The target is the sulfurtransferase complex subunit TusB, from Gammaproteobacteria.

Target sequence: MDNATLHLVQQSASASSALRDCLASCQPADPIVLMHDAVYAALYKPADNEFYALRPDLEERGLLDRIDKAIHVIDYPDLVALSDRYRHNLSWF

Starting minibinder: SSSLSIIIVISKEDMSPEDAMELLKDLFEEIKEKNPELYNALKKLVEELEEKFKKGELSKEDFNKILSYINILASALPGLGSYIIIVKN

All structures here, and the effect of every change, are inferred from computer predictions rather than measured.

Does I6V/S75M/A76S weaken or strengthen the binder's predicted grip? In the starting design, our first reference, I6 has no steady contact and A76 grazes target H36 and Y76. S75 rests against target M35 and hydrogen-bonds to S91 and, through backbone, to H36.

Neither: the predicted grip is essentially unchanged, so the reference stays. M75 gives up the S91 hydrogen bond but reaches further across the target, including L8, Q10 and F93, while V6 and S76 make only light contact. The extra packing may simply offset the lost bond.

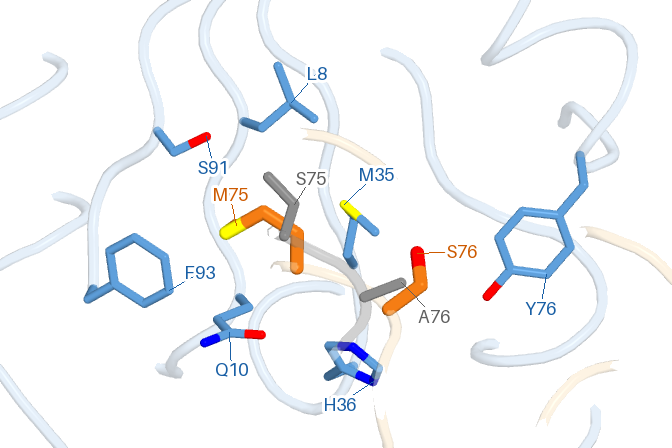
S75M and A76S near target M35, H36, S91 and F93, with old side chains in gray, new ones in orange and target residues in blue. Throughout, dashed lines are the polar contacts of just the one model drawn; some don't hold up in repeat predictions, and the text doesn't count them.

What happens to modelled binding with I6K/N71T? Binder I6, on the first strand, has no regular partner, while N71, on the third helix, hydrogen-bonds to target S91.

It is predicted to go up, and this variant becomes the reference. K6 makes no steady contact either, and T71 only brushes target L8, N89 and S91. The contacts don't explain the gain, and neither change can be credited alone.

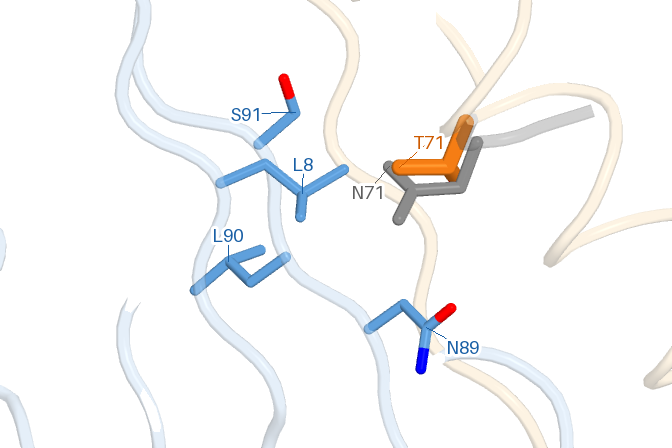
N71T beside target L8, N89, L90 and S91.

Which is expected to bind more tightly, the L38Y variant or the reference? L38 sits on the binder's second helix, against target Y76.

The reference, by a wide predicted margin. The variant cannot be placed on the target with confidence, so there are no new contacts to read. Tyrosine's long, rigid ring and polar tip may not fit a space that suits leucine.

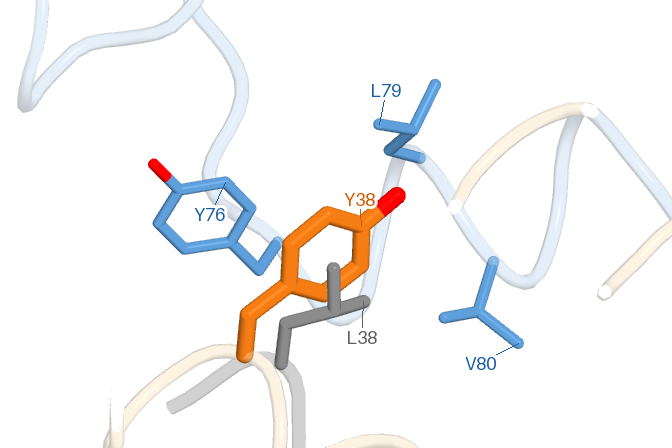
L38Y with target Y76, L79 and V80.

Is Y69F worth making? Y69, on the binder's third helix, lies against target D84 and hydrogen-bonds to it.

Probably not, as binding is predicted to fall. F69 manages only a glancing contact with target S83. The change removes just the hydroxyl, which suggests that its bond to the aspartate helps hold this part of the interface together.

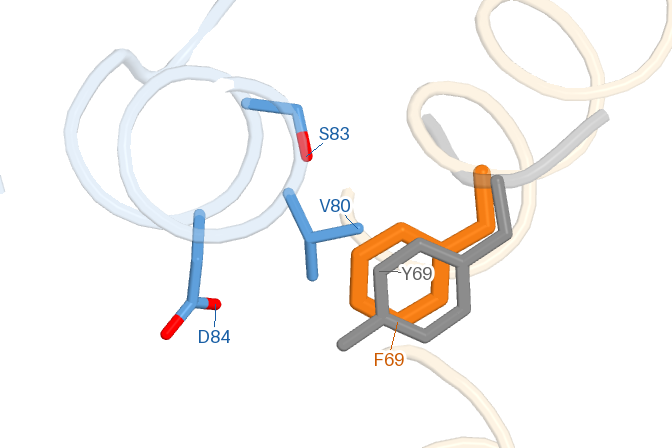
Y69F with target V80, S83 and D84.

Would I72F/I84Y tighten or loosen the computed hold? Binder I72 nestles against target L79 and S83, and I84, in a loop, lightly touches target S91 and F93.

The modelled hold is far looser, and no reliable binding arrangement emerges. Aromatic rings could crowd sites that accommodate isoleucine, particularly the closely packed position 72, though either change might be responsible.

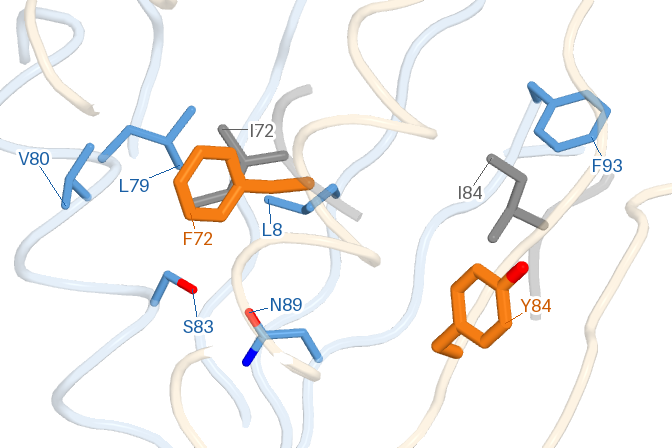
I72F and I84Y among target L8, L79, S83, N89 and F93.

How does modelled binding respond to N64I? N64 is on the binder's third helix and has no lasting contact with the target.

Predicted binding rises, and N64I is carried forward. The isoleucine settles against target R87. Arginine has a hydrocarbon stretch beneath its charged tip, so a nonpolar neighbor plausibly gains some packing that asparagine does not offer.

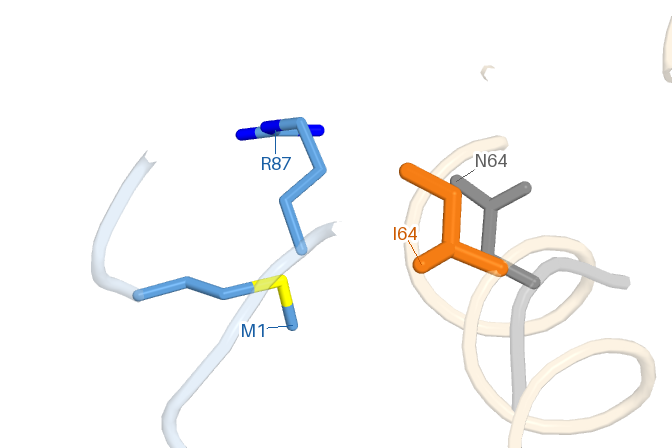
N64I with target M1 and R87.

Between L42M and the reference, which is expected to be the tighter binder? L42, on the second helix, meets target V80.

The reference is predicted to be tighter. M42 still meets V80, and binder N35 gains a hydrogen bond to target Y76, so the contacts offer no clear cause. Perhaps branched leucine fits the valine more snugly than flexible methionine does.

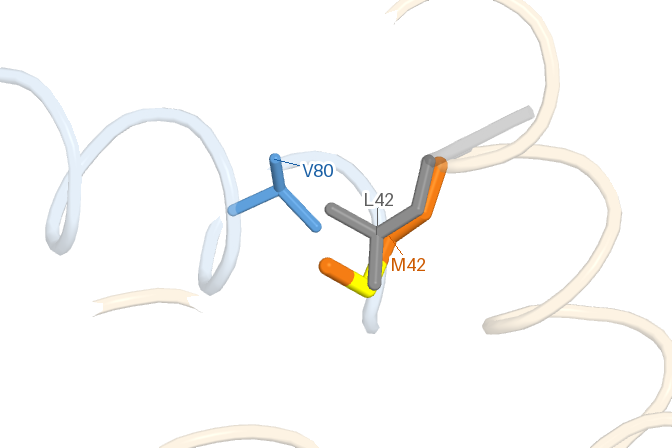
L42M next to target V80.

Is there anything to gain from S3P/I86Y? Both are loop positions in the binder, and neither holds a steady contact with the target.

Not for binding, where no change is expected, and the reference stands. P3 and Y86 also stay clear of the target, which probably explains why such different side chains are tolerated.

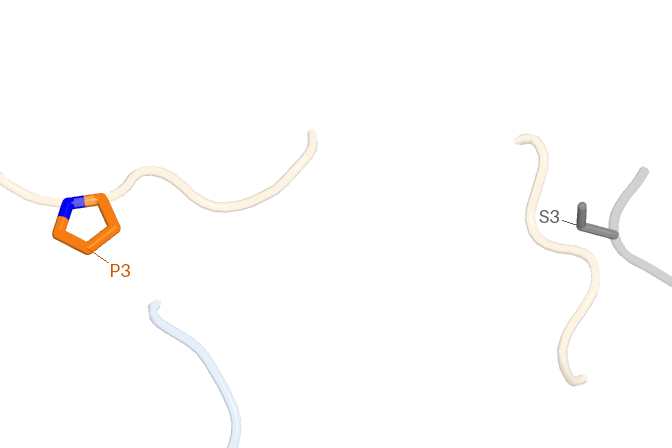
S3P, with the old binder laid onto the new pose and no target residue close enough to draw.

Does A41L weaken or strengthen the modelled grip? Binder A41, on the second helix, sits against target P77.

It weakens it, according to the prediction. L41 reaches both Y76 and P77 on the target, and a few contacts appear elsewhere, but binder E37 loses touch with target P77 and binder I72 with target L79. The larger side chain seems to nudge the helices out of their seat, so more contact at one position need not mean a better overall fit.

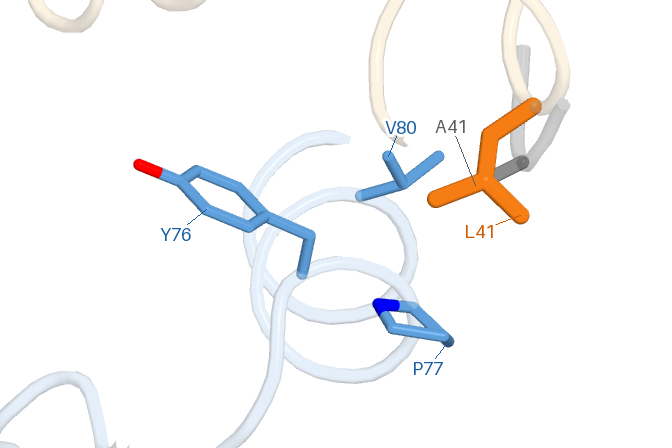
A41L with target Y76, P77 and V80.

What is Y69F/K88Q expected to do to binding? Binder Y69 supplies the hydrogen bond to target D84, while K88, in a loop, has no steady partner.

Predicted binding drops sharply. F69 lies against D84 without the hydrogen bond, Q88 touches target R87, and binder K65 forms a salt bridge with D84. These additions apparently cannot replace the hydroxyl. The fall exceeds that for Y69F alone, but the reference has changed since then, so K88Q's share is uncertain.

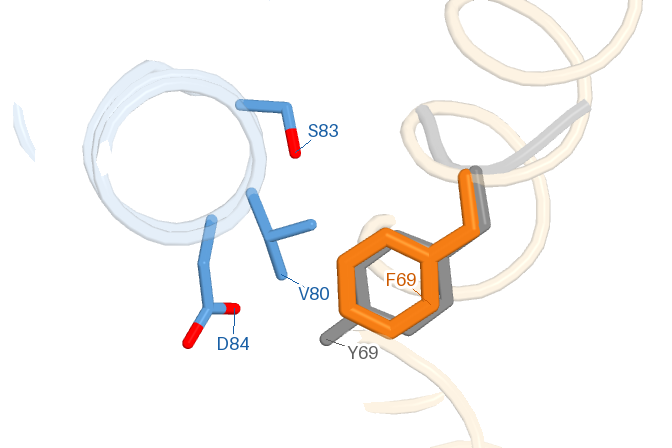
Y69F alongside target V80, S83 and D84.

Set Y69N/I72R/K88S against the reference: which is expected to hold on better? Binder Y69 and I72 together cover target L79, S83 and D84, and K88 makes no regular contact.

The reference is predicted to hold far better, and the variant finds no dependable position on the target. Asparagine is probably too short to stand in for tyrosine, and arginine brings a charge to a largely nonpolar site. The individual effects cannot be separated.

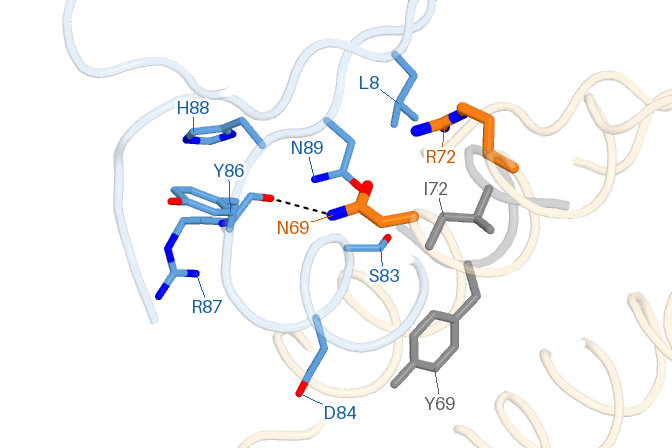
Y69N and I72R near target L8, S83, D84, R87 and N89.

Would S2P/K12P/G81I be worthwhile? All three are in binder loops, where S2 and K12 have no steady contact and G81 just grazes target F93.

Probably, yes. A gain in binding is predicted, and this becomes the reference. P2 rests on target S16 and I81 on target F93, while P12 stays out of contact. Binder S3 and S5 also gain backbone hydrogen bonds with target S17. Proline may steady the binder's N-terminus, and isoleucine gives the aromatic ring a nonpolar partner, but the credit belongs to the set.

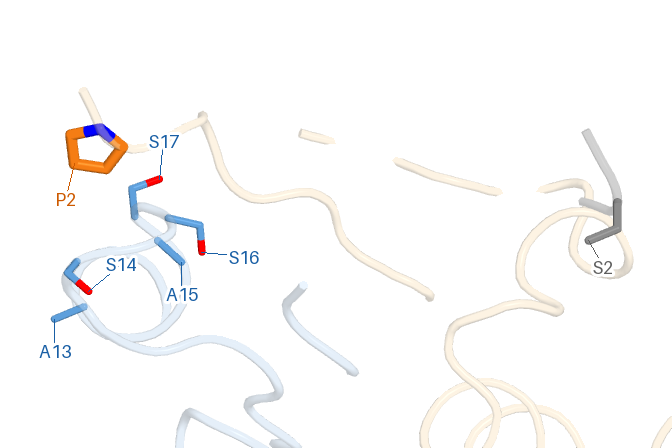
S2P beside target A13 through S17, with the old binder laid onto the new pose.

Is the computed grip firmer or weaker with S3M/A41L/L45E? Binder S3 now hydrogen-bonds to the backbone of target A15 and S17. A41 sits against target P77, and L45 skims target V80 and D84.

Much weaker, the prediction says. M3 and E45 make no steady contact, L41 again spreads onto target Y76, and binder Y69 loses its bond to D84. A41L was already unfavorable alone. Releasing the N-terminus and putting a negative charge near target D84 may add to the damage.

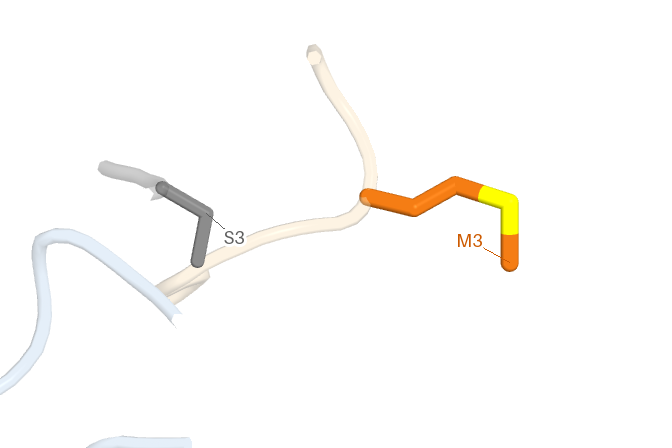
S3M, with the old binder laid onto the new pose and no target residue near enough to show.

Where does modelled binding go with K6E/L45I? In the current reference, binder K6 lies against target F93 and pairs with it backbone to backbone. L45 lightly touches target V80 and D84.

It is predicted to go down steeply. E6 keeps the same contacts and I45 still brushes V80, so the contacts say little about why. F93 ends the target chain, and its terminal carboxylate might repel glutamate. Isoleucine also suits helices less well than leucine, so either change could matter.

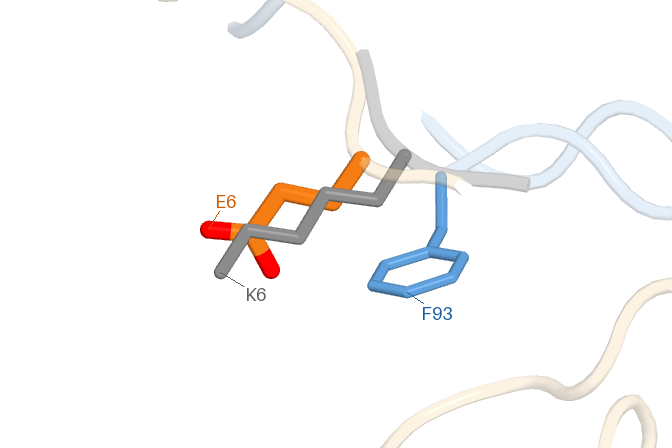
K6E next to target F93.

Which has the higher predicted affinity, E37Q/L38R/S68V or the reference? Binder E37 touches target Y76 and P77 but sits close to the like-charged D75. L38 leans on target Y76, and S68 hydrogen-bonds to target N89.

The reference, and the predicted gap is large. The variant's placement is too uncertain to give contacts. Any relief of charge repulsion from Q37 is presumably outweighed by an arginine in leucine's nonpolar spot, a valine that cannot make serine's hydrogen bond, or both.

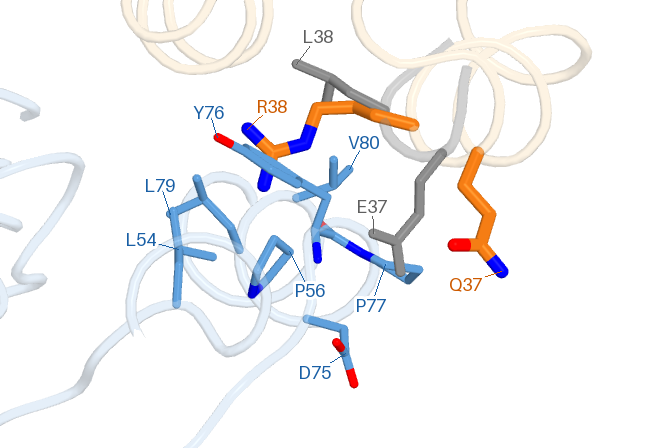
E37Q and L38R near target D75, Y76, P77 and V80, with the variant laid onto the earlier design's pose.

Does S68Q/L77I pay off? S68, on the binder's third helix, hydrogen-bonds to target N89, and L77, in a loop, has no steady contact.

Probably not, since weaker binding is predicted. Q68 bonds instead to the backbone of target Y86 and R87 and merely rests on N89. I77 stays out of contact, and binder I72 loses target L79. The longer glutamine may displace the helix, though L77I could contribute.

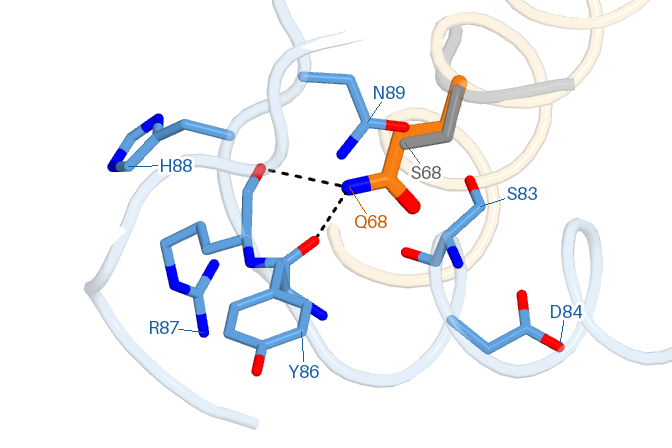
S68Q with target D84, Y86, R87 and N89.

The best design overall carries S2P/I6K/K12P/N64I/N71T/G81I. It is predicted to bind far better than the start, with a confidently modelled interface.

Final sequence: SPSLSKIIVISPEDMSPEDAMELLKDLFEEIKEKNPELYNALKKLVEELEEKFKKGELSKEDFIKILSYITILASALPGLISYIIIVKN

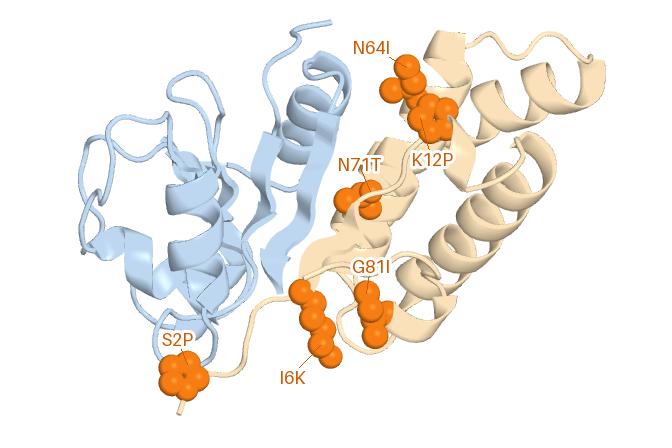
The final complex, with the target in pale blue, the binder in pale orange and side chains that differ from the start as orange spheres.

The predictions favor a binder that meets this target's helix with compact nonpolar side chains: leucine at 38 against target Y76, alanine at 41 against P77, leucine at 42 against V80, and isoleucine at 72 against L79 and S83. Beside them, they favor tyrosine at 69, whose hydroxyl reaches target D84, and a small serine at 68 for target N89. Isoleucine at 64 is also predicted to help, although in the final model it is binder E61 that engages target R87, through a salt bridge.

The target's C-terminal strand takes backbone pairing from binder K6 and I8, with nonpolar cover for target L90, W92 and F93 from binder I7, V9, I81 and V87. Binder P2, S3 and S5 hold the target's A15 to A18 stretch. Position 75 accepts either serine or methionine.

The changes to avoid are extra bulk at 38 or 41, methionine at 42 and loss of the hydroxyl at 69. Variants with a large or charged residue at 72, a replacement for serine at 68, or glutamate at 6 or 45 also fare worse in the predictions, though always alongside other changes. The predicted gains come from keeping the helical core intact and adjusting the positions around it.